The target is bacterial 6-carboxy-5,6,7,8-tetrahydropterin synthase.

Target sequence: MFTVTVRDRIMVAHSLAGEEFGPAQRLHGATYVVEAAFRGKSLDPSGVLVDIAKATSELRAVLADLDFQNLDELPAFTGRNRTTEAVAEVIGDELAARVGEGVLGNGVTSVAVTLRESDVAWVTYEAPRVLTEP

Starting minibinder: NNGPPEDKVELVEVIASLEDVEAEAEAAADRTVDELEAEGFRIVFLQILVRPRPDGTTAVAKPMIVAQN

Structure prediction before any mutation:
């Protein structure tokens, strides 16, 4: 099993519902380092799981819908608290759809997304494996 | 106190040469900060993201400013 990871960053504004969140209940900014880990067993004839330039551009394309946004106003989060877990899930599910469409080649079978707001704690979402049939 | 807080996010986009983009983004951010503070807001987040554009000669910079009152 091979894993190829590419990294990018987004800045968002959001507020978190619930008294347990204290000051984070008010609109505030957050910067996430986003790592997309693409996994698979099969290498192409050049010995590559995924083209890193393509993986990087696909991650950027997914992040572009979130980057520089107030998450409280985005349809993707309607009815959901805009936690790090929720953001990771939105990104991971969209990347998994692209894996299932084959845009990252035929060797990649799954993706995990890690969001880091700090150096001491982070969230990883392992998107459900998307099986594509010919 | 006039009901719910009217917290704001200001999203500013600056496109300029690689040489100029940081200074222009900082100036745009400073103007936005001055306006928000004059309206009684406190700045709680300010960061500037700079990304080179594909032409190799320009960049986009995106100050994000979040303010509370």
């Amino acid at each position: 099993m091979f894993t190829v990871t590419v990294r990018d960053r987004i800045m968002v504004a959001h507020s978190l519902a619930g008294e347990e969140f204290g000051p984070a209940q008010r609109l505030h900014g957050a910067t996430y380092v986003v790592e997309a880990a693409f996994r698979g067993k099969s290498l192409d004839p050049s010995g590559v799981l995924v083209d890193i330039a393509k993986a990087t551009s696909e991650l950027r394309a997914v992040l572009a819908d979130l980057d520089f946004q107030n998450l409280d106003e985005l349809p993707a989060f309607t009815g959901r608290n805009r936690t790090t877990e929720a953001v990771a899930e939105v990104i991971g599910d969209e990347l998994a759809a692209r894996v299932g469409e084959g845009v990252l080649g035929n060797g990649v079978t799954s993706v995990a997304v890690t969001l880091r707001e700090s150096d001491v704690a982070w969230v990883t979402y392992e998107a459900p494996r998307v099986l594509t049939e010919p | 106190n006039n009901g719910p807080p009217e917290d704001k996010v200001e999203l500013v986009e600056v496109i300029a040469s690689l040489e100029d983009v940081e200074a222009e983004a900082e100036a745009a951010a400073d103007r936005t900060v001055d306006e928000l503070e004059a309206e009684g807001f406190r700045i709680v987040f300010l960061q500037i993201l700079v990304r080179p554009r594909p032409d190799g000669t320009t960049a986009v910079a995106k100050p994000m400013i979040v303010a509370q009152n």

All structures and binding effects described here are computed, so however plausible they look, none is a measurement.

The first mutant changes the binder's D to I at position 7, L to Y at position 11 and M to V at position 64, and is predicted to be strongly deleterious relative to the start, our initial reference. In that reference, binder D7 forms a salt bridge with target R26, while binder L11 and M64 both lean on target F68. The mutant cannot be placed reliably, and either lost charge or altered packing could be responsible.

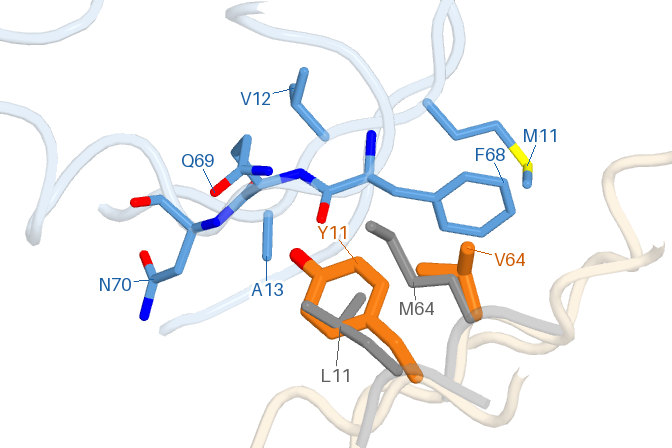
M to V at position 64 and L to Y at position 11 are overlaid on the reference pose near target M11 and F68, with old side chains gray, new ones orange and target residues blue. Throughout, dashed lines are the polar contacts of just the one model drawn; some don't hold up in repeat predictions, and the text doesn't count them.

Pairing V to I at position 12 with K to R at position 62 is predicted to be beneficial. Binder I12 grazes target F68, whereas valine has no steady contact, and binder R62 lies against that ring as lysine does. Better coverage of the ring may explain the gain, though neither mutation can take sole credit. Both enter the reference.

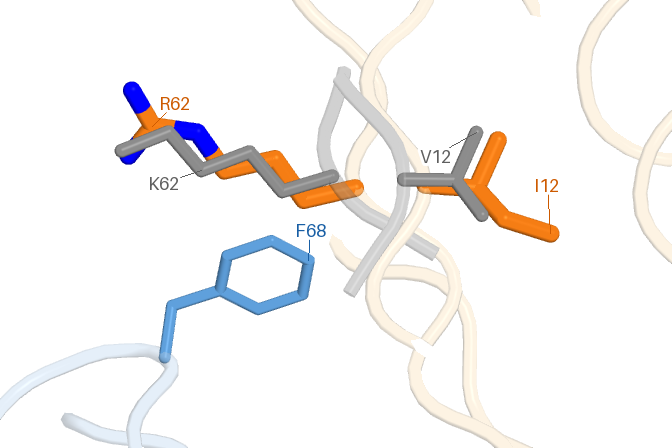
K to R at position 62 and V to I at position 12 appear beside target F68.

L to A at position 11, I to M at position 12 and M to I at position 64 are together predicted to be severely deleterious. All the replaced residues touch target F68, and binder M64 also reaches target M11, V12 and A13. No dependable complex emerges, perhaps because alanine and branched isoleucine leave this hydrophobic patch poorly filled.

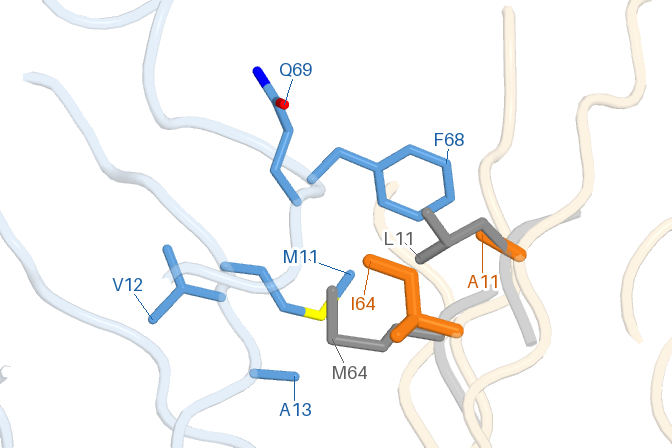
M to I at position 64 and L to A at position 11 are overlaid on the reference pose near target M11 and F68.

On its own, R to I at position 62 is predicted to be highly deleterious. The binder's arginine rests on target F68, but with isoleucine the binding mode becomes uncertain. Hydrophobicity alone seems insufficient here, and length or positive charge may matter.

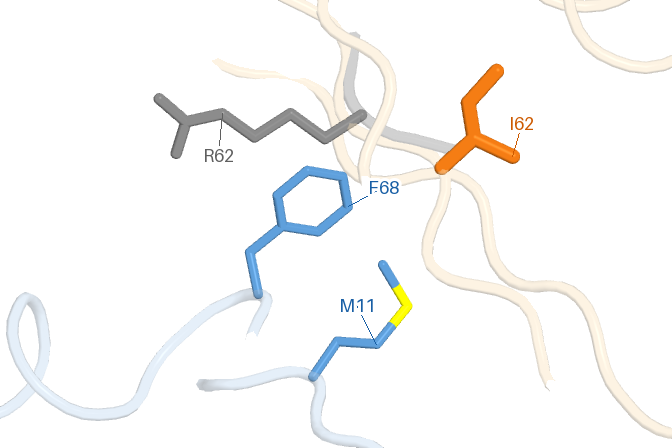
R to I at position 62 is overlaid on the reference pose beside target M11 and F68.

Changing Q to D at position 47 is predicted to be beneficial, and the mutant becomes the reference. Aspartate preserves the contact with target M11 and the hydrogen bond to target T31. Elsewhere, binder L49 gains contact with target I10, while binder V9 loses target N70. The shorter side chain may let the second strand settle more comfortably.

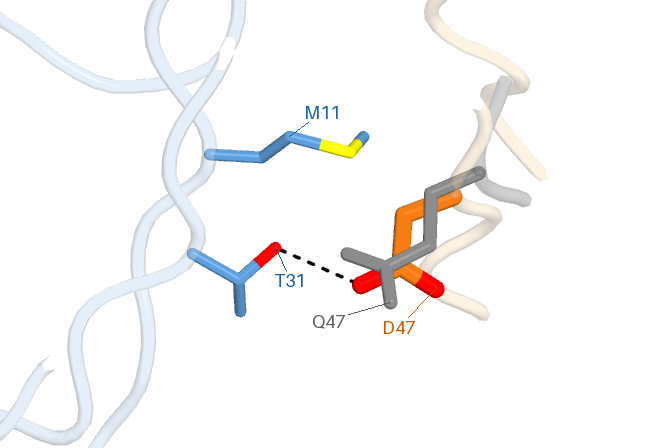
Q to D at position 47 is shown with target M11 and T31.

The next mutant, R to E at position 51, P to K at position 63 and M to Y at position 64, is predicted to be strongly deleterious. Binder R51 normally pairs with target D8 and D67, which would probably repel glutamate. Tyrosine could also crowd the site of binder M64, but without a trustworthy model these causes remain entangled.

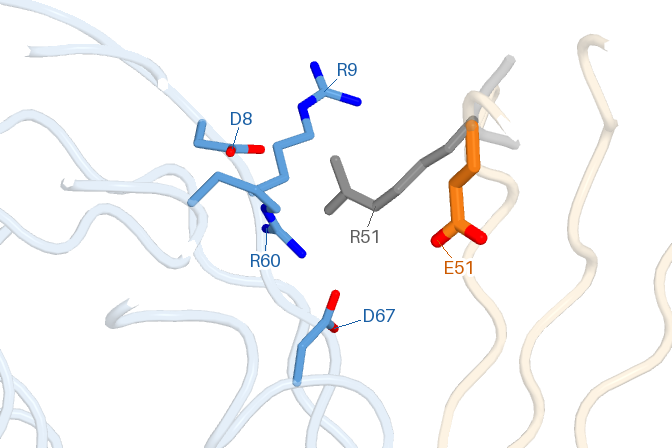
R to E at position 51 is overlaid on the reference pose among target D8, R9, R60 and D67.

For D to M at position 7, the predicted effect is severely deleterious. The aspartate sits against target L27 and pairs with target R26. Methionine cannot supply that salt bridge, and the binder loses its well-defined placement, suggesting that the acid is an anchor.

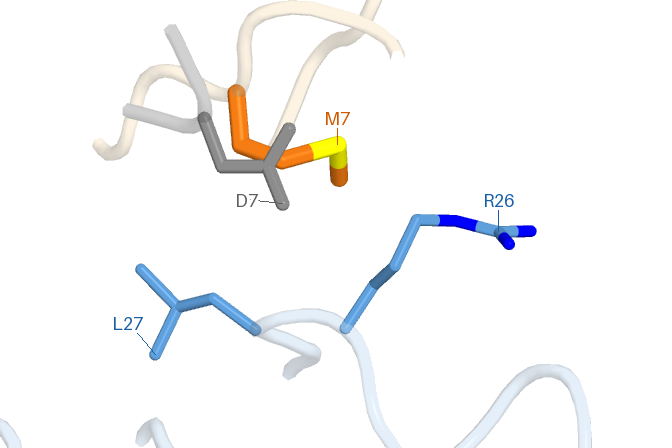
D to M at position 7 appears with target R26 and L27.

Combining V to L at position 9, D to N at position 47 and L to D at position 49 is predicted to be beneficial. Binder L9 keeps target A13 and exchanges target L27 for N70, while binder N47 retains the hydrogen bond to target T31. Binder D49 trades hydrophobic contacts for a salt bridge with target R9, which also gains a hydrogen bond from the backbone of binder V50. These gains plausibly outweigh the proximity of the new acid to target D67. All three mutations are carried forward.

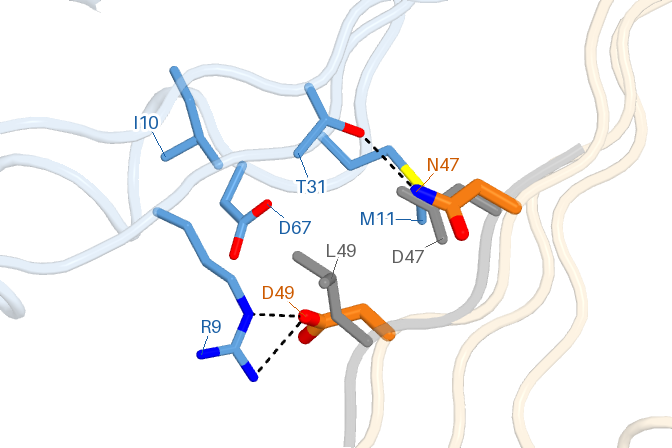
L to D at position 49 and D to N at position 47 are shown with target R9, M11, T31 and D67.

N to G at position 1, N to D at position 47 and Q to R at position 68 are jointly predicted to be neutral, so the reference stands. Position 1 makes no lasting contact either way. Binder D47 adds a salt bridge to target R9, but binder V50 loses its bond there, and binder R68 bonds to the backbone of target L27 while bringing positive charge near target R26. Gains and costs may cancel.

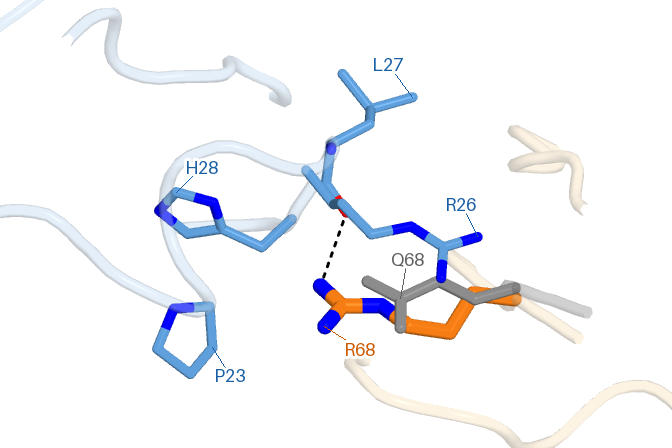
Q to R at position 68 appears near target R26, L27 and H28.

With V to Q at position 50 and R to V at position 62, the prediction is strongly deleterious. In the reference, binder V50 bonds to target R9 through its backbone and binder R62 covers target F68. The mutant has no reliable docking, echoing the earlier isoleucine at position 62, although the glutamine may contribute.

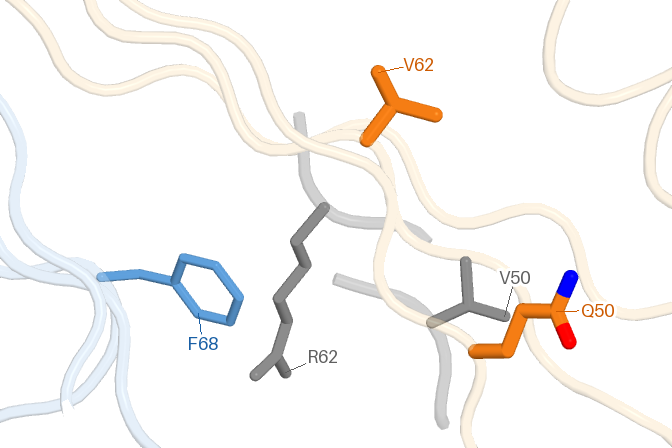
V to Q at position 50 and R to V at position 62 are drawn with target F68.

A mutant carrying R to Y at position 62, Q to K at position 68 and N to Q at position 69 is predicted to be highly deleterious. It alters both the arginine on target F68 and the binder's tail, which contacts target R26. Its placement is too uncertain to show which matters more.

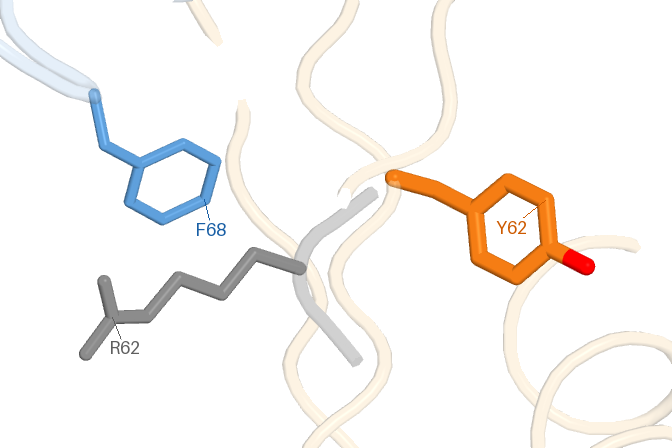
R to Y at position 62 is overlaid on the reference pose beside target F68.

Taken together, L to M at position 11, P to M at position 63 and M to K at position 64 are predicted to be severely deleterious. The original residues all meet target F68, the proline only lightly. No credible arrangement results, and one likely cost is putting lysine's charge into the nonpolar site of binder M64.

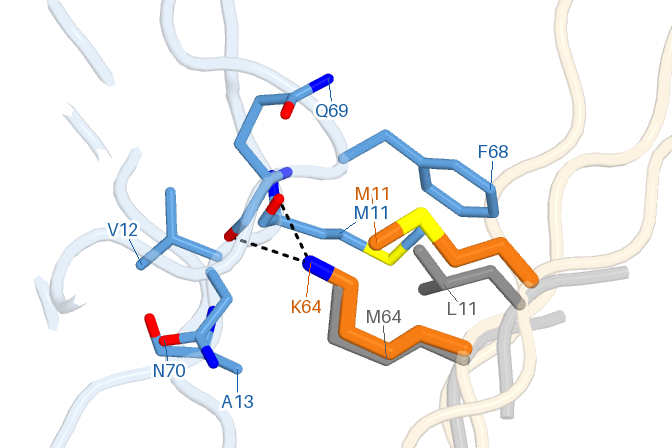
M to K at position 64 and L to M at position 11 appear with target M11, V12, A13 and F68.

P to I at position 63 with V to W at position 66 is predicted to be strongly deleterious. Position 63 still only brushes target F68, and tryptophan keeps valine's contacts with target L27 and H28. It also bonds to the backbone of target L27, but binder D7 loses its own bond there and binder F45 leaves target M11. The bulky ring may displace its neighbours, a cost that a new salt bridge between binder R62 and target D67 apparently cannot repay.

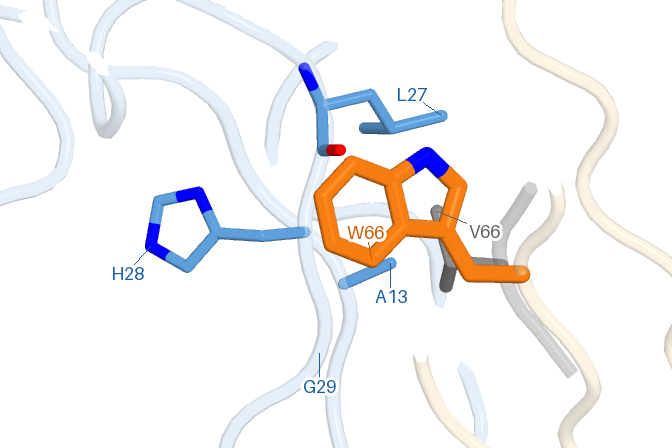
V to W at position 66 is shown among target A13, L27, H28 and G29.

Mutating L to Y at position 11, R to K at position 51 and M to I at position 64 is predicted to be highly deleterious. Tyrosine adds a hydrogen bond to the backbone of target N70. Lysine, however, keeps target D67 while losing target D8 and R9, and isoleucine no longer reaches target V12 or A13. Arginine's broad hydrogen-bonding head and methionine's reach both look hard to replace.

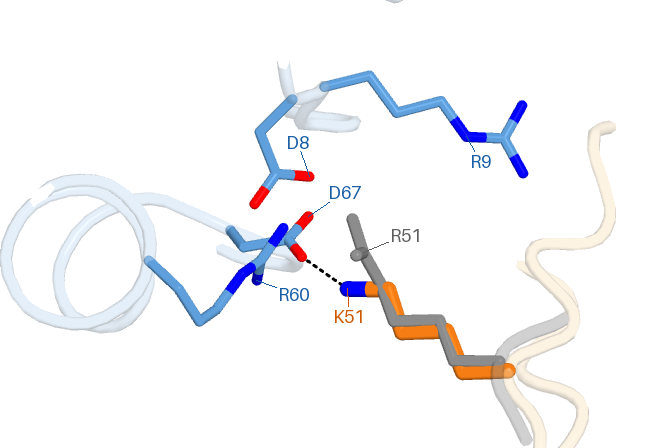
R to K at position 51 appears with target D8, R9, R60 and D67.

Q to L at position 68 is predicted to be neutral and is not kept. Either side chain lies against target R26, so the amide seems dispensable.

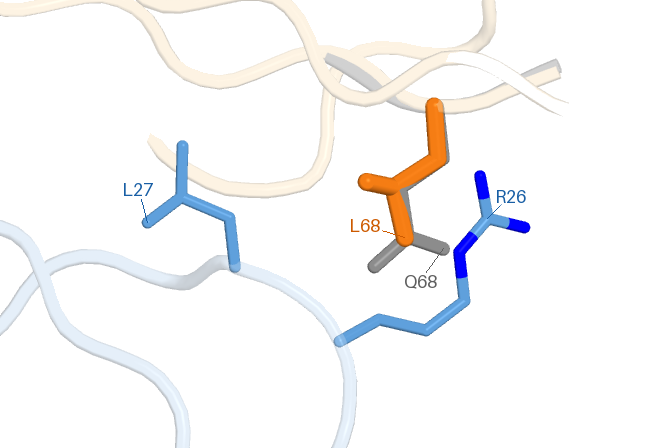
Q to L at position 68 is drawn beside target R26 and L27.

The single mutation F to I at position 45 is predicted to be strongly deleterious. Phenylalanine spans target M11, G29 and A30, whereas isoleucine merely skims G29. Hydrogen bonds from binder N47 to target T31 and binder N69 to target R26 also disappear. The flat ring probably helps seat the binder on the backbone that glycine leaves exposed.

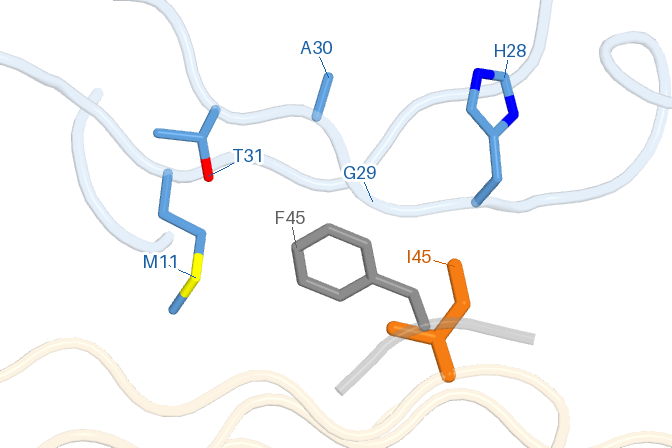
F to I at position 45 is shown with target M11, G29, A30 and T31.

For D to N at position 49 plus R to K at position 62, the predicted effect is deleterious. Lysine still contacts target F68. Asparagine touches target M11 but gives up the salt bridge to target R9, and binder V50 loses its backbone bond too. This supports an acid at position 49, though the lysine may share the blame.

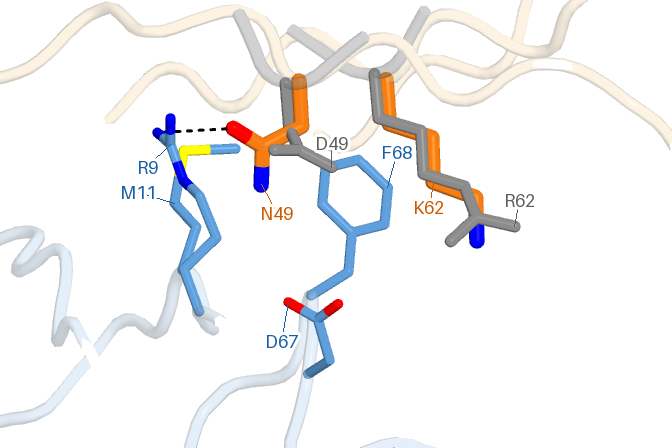
D to N at position 49 and R to K at position 62 appear with target R9, M11, D67 and F68.

D to Y at position 7 is predicted to be deleterious. Tyrosine stays against target L27 and finds hydrogen bonds to target N70 and E73, but forfeits the salt bridge to target R26. Binder R51 also loses its pairing with target D67. The new polar contacts may explain why the penalty is milder than with methionine.

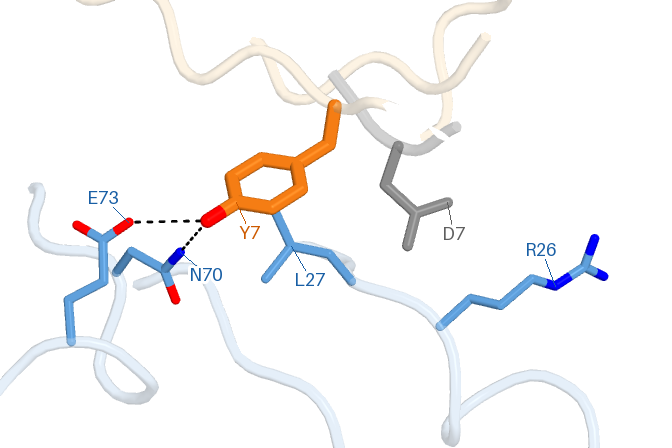
D to Y at position 7 is shown among target R26, L27, N70 and E73.

The best design overall carries L9, I12, N47, D49 and R62, and ranks far above the start, with a confidently predicted interface.

Final sequence: NNGPPEDKLELIEVIASLEDVEAEAEAAADRTVDELEAEGFRIVFLNIDVRPRPDGTTAVARPMIVAQN

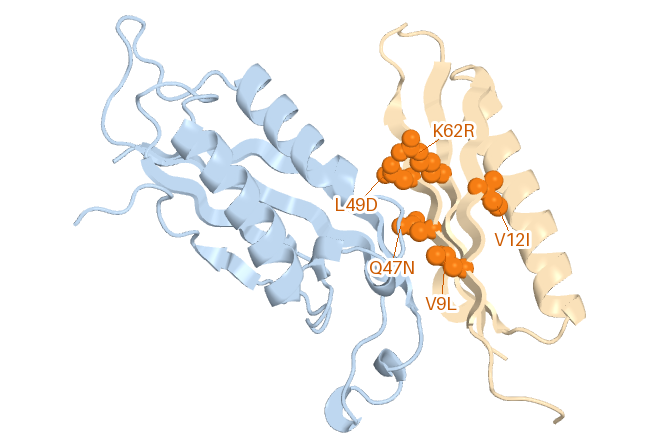
The final complex shows the target in pale blue and the binder in pale orange, with side chains that differ from the start as orange spheres.

For this target, the predictions favor a sheet with a closely fitted hydrophobic centre. That means an aromatic binder F45 over target M11, G29 and A30, a flexible binder M64 reaching from target M11–A13 to F68, and binder L11 and R62 against that same ring. Modest aliphatic residues at binder positions 9 and 66 complete the surface.

Around the centre, they favor complementary polar groups: binder D7 for target R26, binder D49 for target R9, binder R51 for target D8 and D67, and a short hydrogen-bonding residue at binder position 47 for target T31. Binder position 68 is comparatively tolerant. They argue against removing the acid at position 7 or placing isoleucine at 45 or 62 and, on the evidence of combined mutations only, against replacing binder R51 or M64 or putting a bulky ring at position 66.